Engineer: The target is bacterial Ferredoxin V: MPNITFSSPIHKDKTVYAVTGSHTNTILKVAKENHIPIDFSCEDGECATCLVKVTSLTRKGKMAGPLTDKEVAVLKEHKKITAEEIERMRVEDVPTTPWRLACQLVLRDEDLLVEY

The starting binder is a nanobody: EVQLVESGGGVVQPGGSLRLSCAASGFTISTDDMYWYRQAAGIERELIAAITFNGRPQYVDSVKGRFTISRDNSENTMYLQMNSLRAEDTGLYYCARRDSDSERPYREGPVDSWGQGTLVTVSS

Computed backbone of the complex, before any changes:
């Protein structure tokens, strides 16, 4: 079970154990279940309000599941991923930006630090 | 050429209010983490409020409910509304910036930029 550590500038870090194996078990879902105050009101359907910065804490970790095309489009619109990073991500098949939408980040067997 | 310029400090009585401003230049305030710190005489600076890259305000317990951090992206300015001021709120107030594109987590490494500070004195 991955350990997910939620960190903010002020609130004390909280580490939770999470269950993998569901394609719907995302960082946002884990945060909500554990009362982590990540905004999840995406009134435009873009989920940009759930933007977080992610660091892998697992040796050789790849920062959890892949970015979807929808997630890439939102990150590009908010200038959190460049055209060069998108191209490199497609070639290397791993995230090339620490920025993720919490609602799109599907859990893997990888420990993560999530900064909100 | 990043600059942070605080203003709005002054002398107030206990129970009074002040609004501090932090005018930013050289970067876009809406894309970074912004902070208010305060420093009382003889004490190290302490973080008191933050507004993160996605606009989430956060506060230490000693100011929660009394202080409100906000930002105006069109003016590239951050604010701290301080209500119900107490004598222990006296100090030099700094705005600060951490580049959100830094590879370091929030809790590690120095703040990237500081303002020069604005003095708040709460006395009867």
């Amino acid at each position: 079970m991955p350990n997910i550590t939620f960190s903010s500038p002020i609130h004390k870090d909280k580490t939770v154990y999470a269950v993998t194996g569901s394609h719907t078990n995302t960082i946002l879902k884990v945060a909500k279940e554990n009362h982590i105050p990540i905004d999840f009101s995406c009134e435009d359907g873009e989920c940009a309000t759930c933007l977080v910065k992610v660091t892998s804490l697992t040796r050789k970790g790849k920062m959890a599941g892949p970015l979807t095309d929808k997630e890439v489009a939102v990150l590009k619109e908010h200038k959190k991923i460049t055209a060069e990073e998108i191209e490199r991500m497609r070639v290397e098949d791993v995230p090339t930006t620490p920025w993720r939408l919490a609602c799109q980040l599907v859990l893997r067997d990888e420990d993560l630090l999530v900064e909100y | 050429e990043v600059q942070l310029v605080e203003s709005g400090g002054g002398v107030v009585q206990p129970g009074g209010s002040l609004r501090l401003s932090c005018a930013a230049s050289g970067f876009t305030i809406s894309t970074d983490d912004m902070y208010w710190y305060r420093q009382a005489a003889g004490i190290e600076r302490e973080l008191i409020a933050a507004i993160t890259f996605n606009g989430r305000p956060q506060y230490v317990d000693s100011v929660k409910g009394r202080f409100t951090i906000s930002r105006d992206n069109s003016e590239n300015t951050m604010y701290l509304q301080m209500n119900s001021l107490r004598a222990e709120d006296t100090g030099l107030y700094y705005c600060a910036r951490r580049d959100s594109d830094s590879e370091r987590p929030y809790r590690e490494g120095p703040v990237d930029s500081w303002g020069q500070g604005t003095l708040v004195t709460v006395s009867s």

How does it sit?

Analyst: Numbering each chain sequentially, binder Y35, L47, A50 and T52 gather around target loop residue P9, while Q58 hydrogen-bonds to target S8 and I10. Binder F53 rests on the target's strand residues L51, V52 and W99, and CDR3 reaches target S7, D13, K53 and E115. All structures and binding effects here are computed, with no experimental test.

Engineer: I'm thinking about T52Y in CDR2. Worth it?

Analyst: Probably not; binding is predicted to fall. Threonine lies against target P9, and with tyrosine no reliable pose emerges. The ring may be too bulky there.

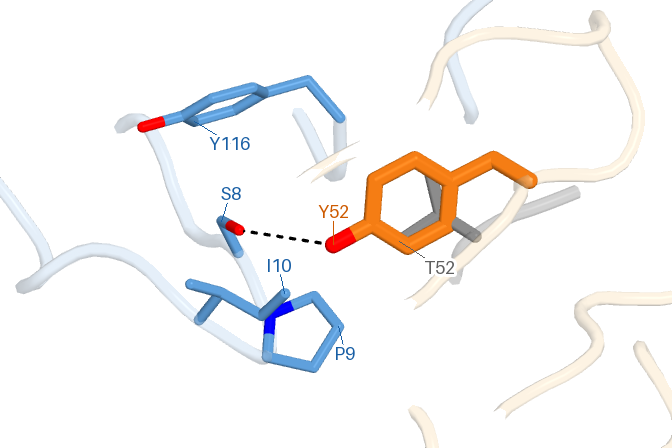
T52Y near target S8, P9, I10 and Y116, with the old side chain gray, the new one orange and target residues blue. Dashes in these pictures mark polar contacts in a single prediction; the text counts only contacts that most of the models share.

Engineer: Is the R56Y variant, also in CDR2, a weaker or stronger partner?

Analyst: Weaker, the prediction suggests. Arginine touches target I38 and D39 and hydrogen-bonds to the T49 backbone. Tyrosine leaves the placement uncertain, perhaps because it lacks arginine's flexible reach and charge.

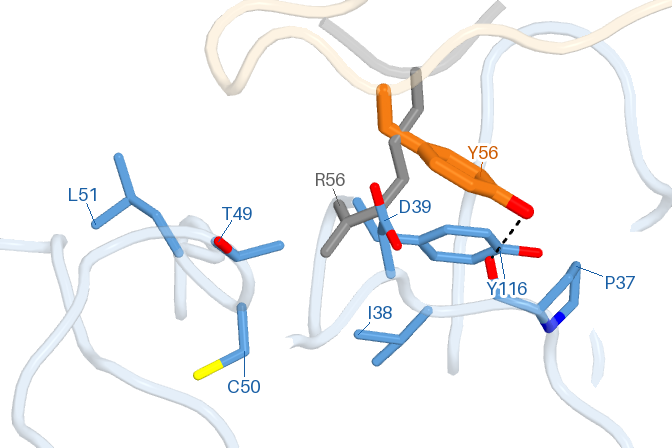
R56Y near target I38, D39, T49 and Y116.

Engineer: Would you expect R98L, Y106R and E108A together in CDR3 to destabilise the complex?

Analyst: No, it is predicted to be stabilised, and this design becomes the baseline. R106 keeps tyrosine's contacts with target P9 and E115 and adds hydrogen bonds to the S7 and Y116 backbones, a job suited to arginine's several donors. Positions 98 and 108 make no consistent contact before or after. Binder F53 gains target K53 and binder R107 gains target L113, while R56 loses its T49 bond. Position 106 is a plausible cause, but the mutations came together.

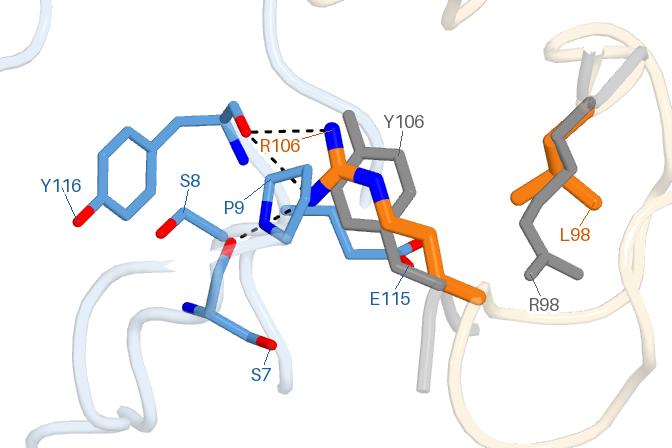
Y106R and R98L with target S7, P9, E115 and Y116.

Engineer: Is binding lost with Y35H in CDR1 plus S100T and R106H in CDR3?

Analyst: Yes, predicted binding declines sharply, with no dependable pose. In the baseline, Y35 touches target P9, while S100 touches target W99 and bonds through its backbone to K53. Histidine may not span R106's hydrogen bonds, though any of the three could be responsible.

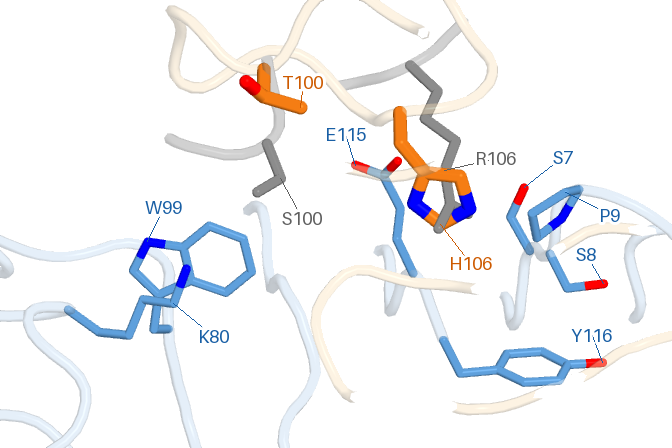
R106H and S100T with target S7, P9, W99 and E115.

Engineer: How would binding shift if the binder took on F53K in CDR2?

Analyst: It is expected to weaken greatly. Phenylalanine covers a largely hydrophobic target patch including L51, V52, W99 and Y116. Lysine yields no settled pose, plausibly because burying a charge there is costly.

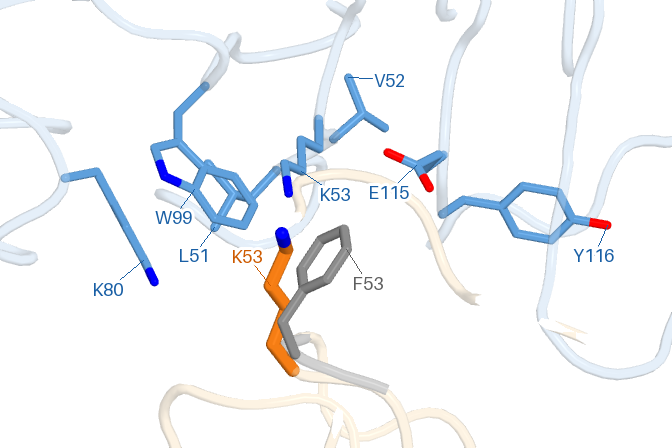
F53K laid onto the earlier pose, near target L51, V52, W99 and Y116.

Engineer: Is Q58E in CDR2 worth making?

Analyst: Probably, yes. A gain in binding is predicted, so it joins the baseline. Glutamate, nearly the same shape, keeps the hydrogen bonds to target S8 and the I10 backbone, still touches I10 and H11, and adds P9. Its carboxylate may accept those bonds better. Meanwhile binder R56 trades a salt bridge with target D39 for packing and a backbone bond at Y116, and binder L47 and F53 let go of target P9 and K53, respectively.

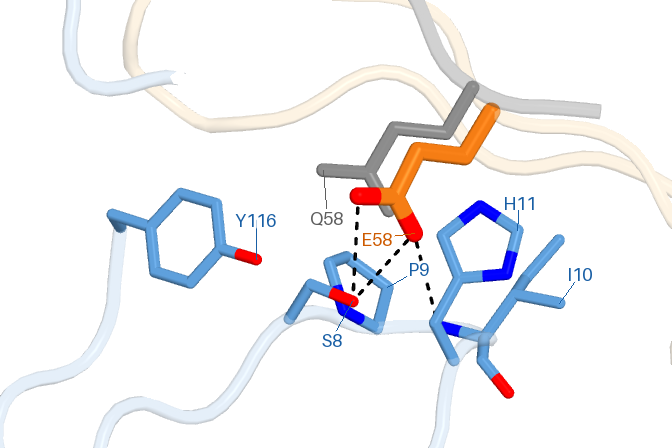
Q58E beside target S8, P9, I10 and H11.

Engineer: Does P105K in CDR3 make a weaker or stronger partner?

Analyst: Much weaker, by prediction. Proline leans on target L113, and the lysine variant cannot be placed reliably. Proline's rigidity may also hold the neighbouring binder arginines in position.

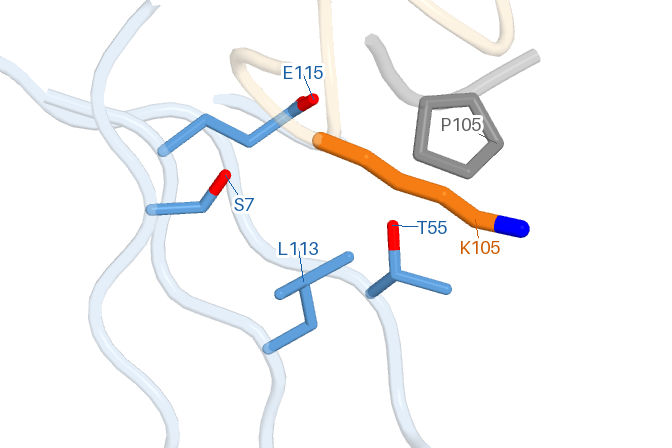
P105K laid onto the earlier pose, near target S7, L113 and E115.

Engineer: Would F53W destabilise the complex?

Analyst: Yes, severe destabilisation is predicted, with no clear pose. Tryptophan is still aromatic, so the patch around target L51, V52 and W99 seems to select for size and shape too.

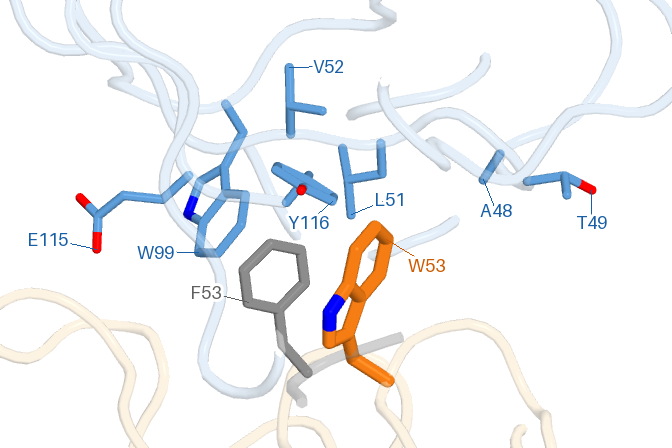
F53W near target L51, V52, W99 and Y116.

Engineer: Is binding lost with R106T?

Analyst: Yes, modelled binding declines. Arginine's bonds to target S7, E115 and Y116 disappear, and threonine only grazes L113, probably being too short to replace it. Binder R107 picks up target S7, S8 and P9, but binder S100 loses K53 and W99, and binder V60 loses I10.

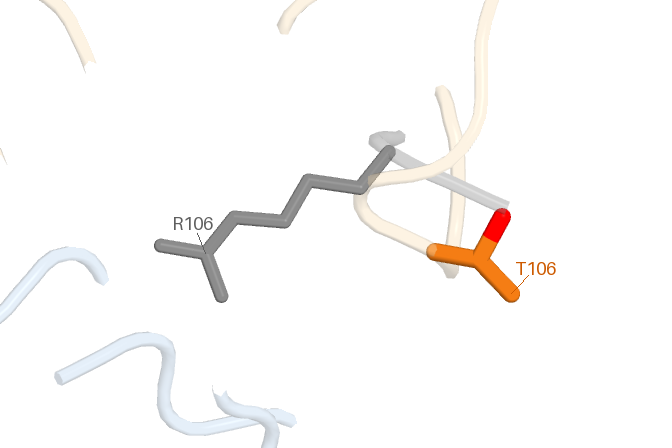
R106T, with the old binder laid onto the new pose.

Engineer: How would binding shift with L98Y, R106Y and R107K?

Analyst: It is predicted to weaken greatly, leaving no trustworthy pose. L98 has no regular contact to lose, but R106 bonds to the target backbone and R107 forms a salt bridge with target D13. Lysine keeps the charge yet may miss the geometry; the individual effects can't be separated.

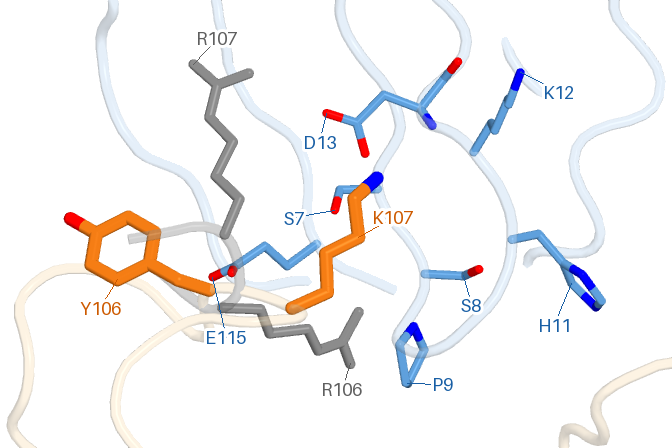
R107K and R106Y laid onto the earlier pose, near target S7, P9, D13 and E115.

Engineer: What about T52E, F53Y and R106L? Worth it?

Analyst: Probably not; predicted binding falls steeply and the pose is unresolved. This puts a charge by target P9, adds a hydroxyl at the hydrophobic patch and removes arginine's side-chain donors. Each could hurt.

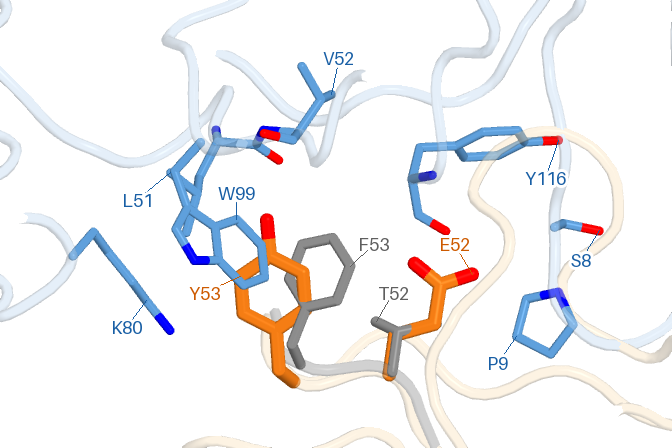
F53Y and T52E laid onto the earlier pose, near target P9, L51, V52 and W99.

Engineer: On the current baseline, is R56Y weaker or stronger?

Analyst: Far weaker, the prediction says. Arginine now lies against target Y116 and bonds to its backbone. Tyrosine again gives no secure placement, suggesting it substitutes poorly in either arrangement.

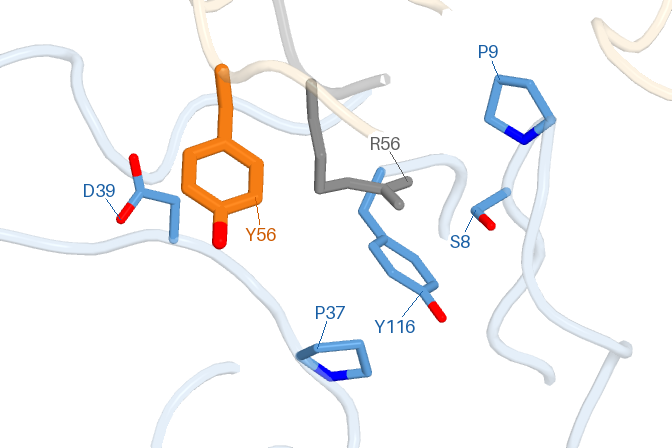
R56Y near target P37, D39 and Y116.

Engineer: Would you expect E58H to destabilise the complex?

Analyst: Yes, heavily, according to the prediction. The binder adopts a different pose, with histidine against target L113 instead of the S8 to H11 loop. The ring probably cannot reproduce the bonding that glutamine and glutamate share.

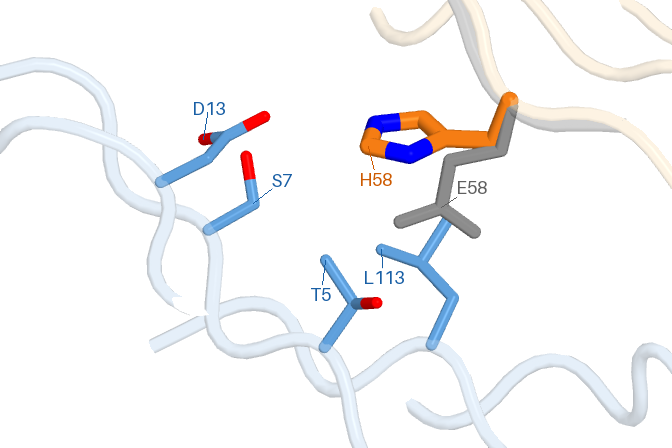
E58H with the old binder laid onto the new pose, near target T5, S7, D13 and L113.

Engineer: Is binding lost with T52Y on this baseline?

Analyst: Yes, computed binding drops sharply, again without a credible pose. The baseline's threonine still meets target P9, so crowding remains the likely explanation.

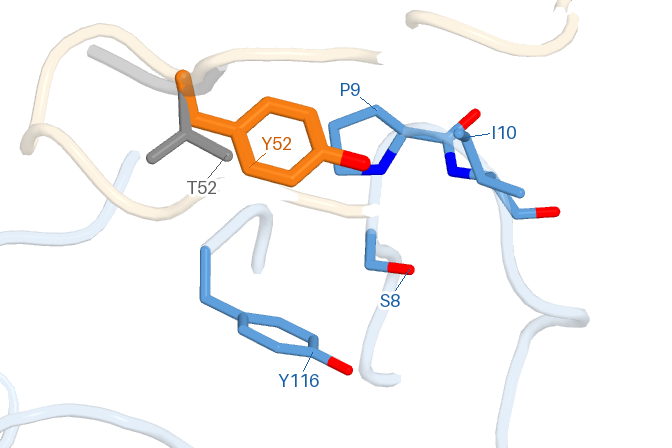
T52Y laid onto the earlier pose, near target S8, P9 and I10.

Engineer: How would binding shift with E58L, R104D and R106N?

Analyst: A large weakening is expected, and no pose is convincing. Leucine cannot make glutamate's hydrogen bonds, asparagine shortens the reach of position 106, and aspartate reverses a CDR3 charge that only brushes target K53. No single mutation can be blamed.

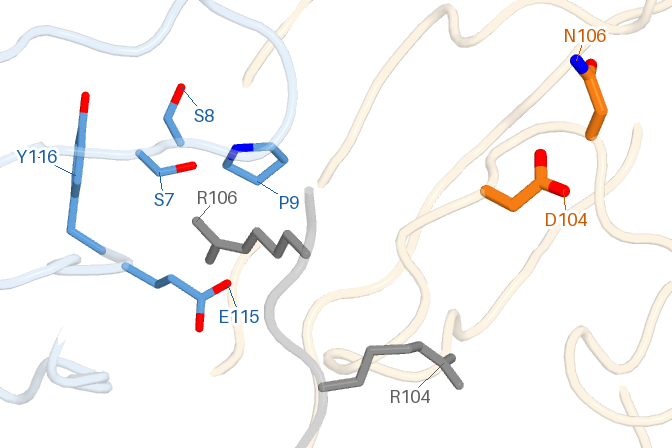
R106N and R104D laid onto the earlier pose, near target S7, P9, E115 and Y116.

Engineer: Is L98R, restoring the starting residue, worth it?

Analyst: Probably, yes. Binding is predicted to improve, and this becomes the baseline. Where leucine had no lasting contact, arginine forms a salt bridge with target E115. That apparently outweighs the like charge of nearby target K53 and some losses: binder R56's bond to Y116, and binder E58's bond to I10 and contact with H11.

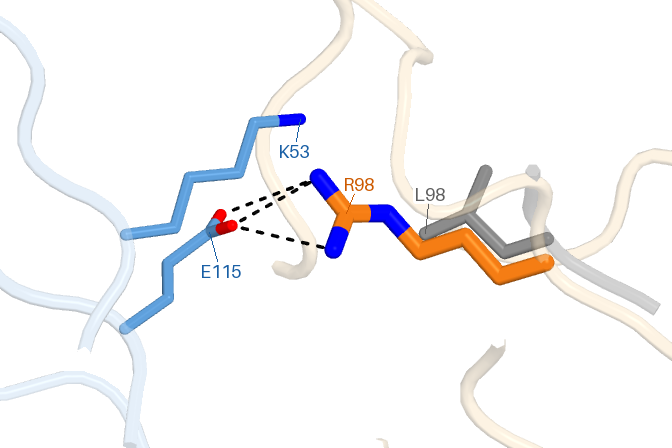
L98R near target K53 and E115.

Engineer: Is A50M in CDR2 a weaker or stronger partner?

Analyst: Much weaker in the prediction, with no definite pose. Alanine's methyl sits against target P9 and I10, where methionine probably has no room.

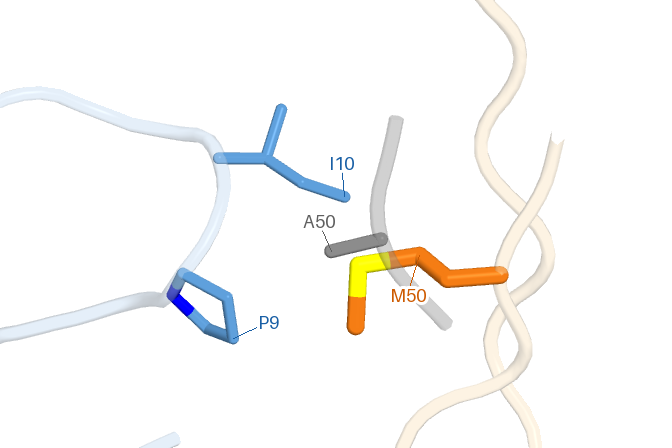
A50M beside target P9 and I10.

Engineer: Which design comes out best overall?

Analyst: The one carrying Q58E, Y106R and E108A, predicted to bind far better than the start and with a confidently modelled interface: EVQLVESGGGVVQPGGSLRLSCAASGFTISTDDMYWYRQAAGIERELIAAITFNGRPEYVDSVKGRFTISRDNSENTMYLQMNSLRAEDTGLYYCARRDSDSERPRRAGPVDSWGQGTLVTVSS

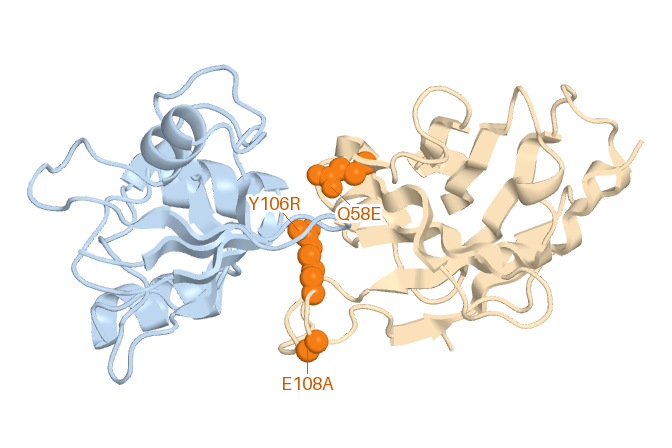
The whole final complex, with the target pale blue, the binder pale orange and side chains that differ from the start as orange spheres.

Engineer: So what does this target want from a binder?

Analyst: The predictions favor a close fit around target P9 and I10, with small binder residues A50 and T52, and E58 accepting a hydrogen bond from target S8. They favor phenylalanine at binder position 53 on the hydrophobic patch, and arginine at 56 beside target Y116. In CDR3 they favor keeping P105, with R106 bonding to the target backbone and R98 and R107 pairing with target E115 and D13, respectively. They argue against bulk at 50 or 52, charge or a larger ring at 53, tyrosine at 56, histidine at 58 and a short side chain at 106.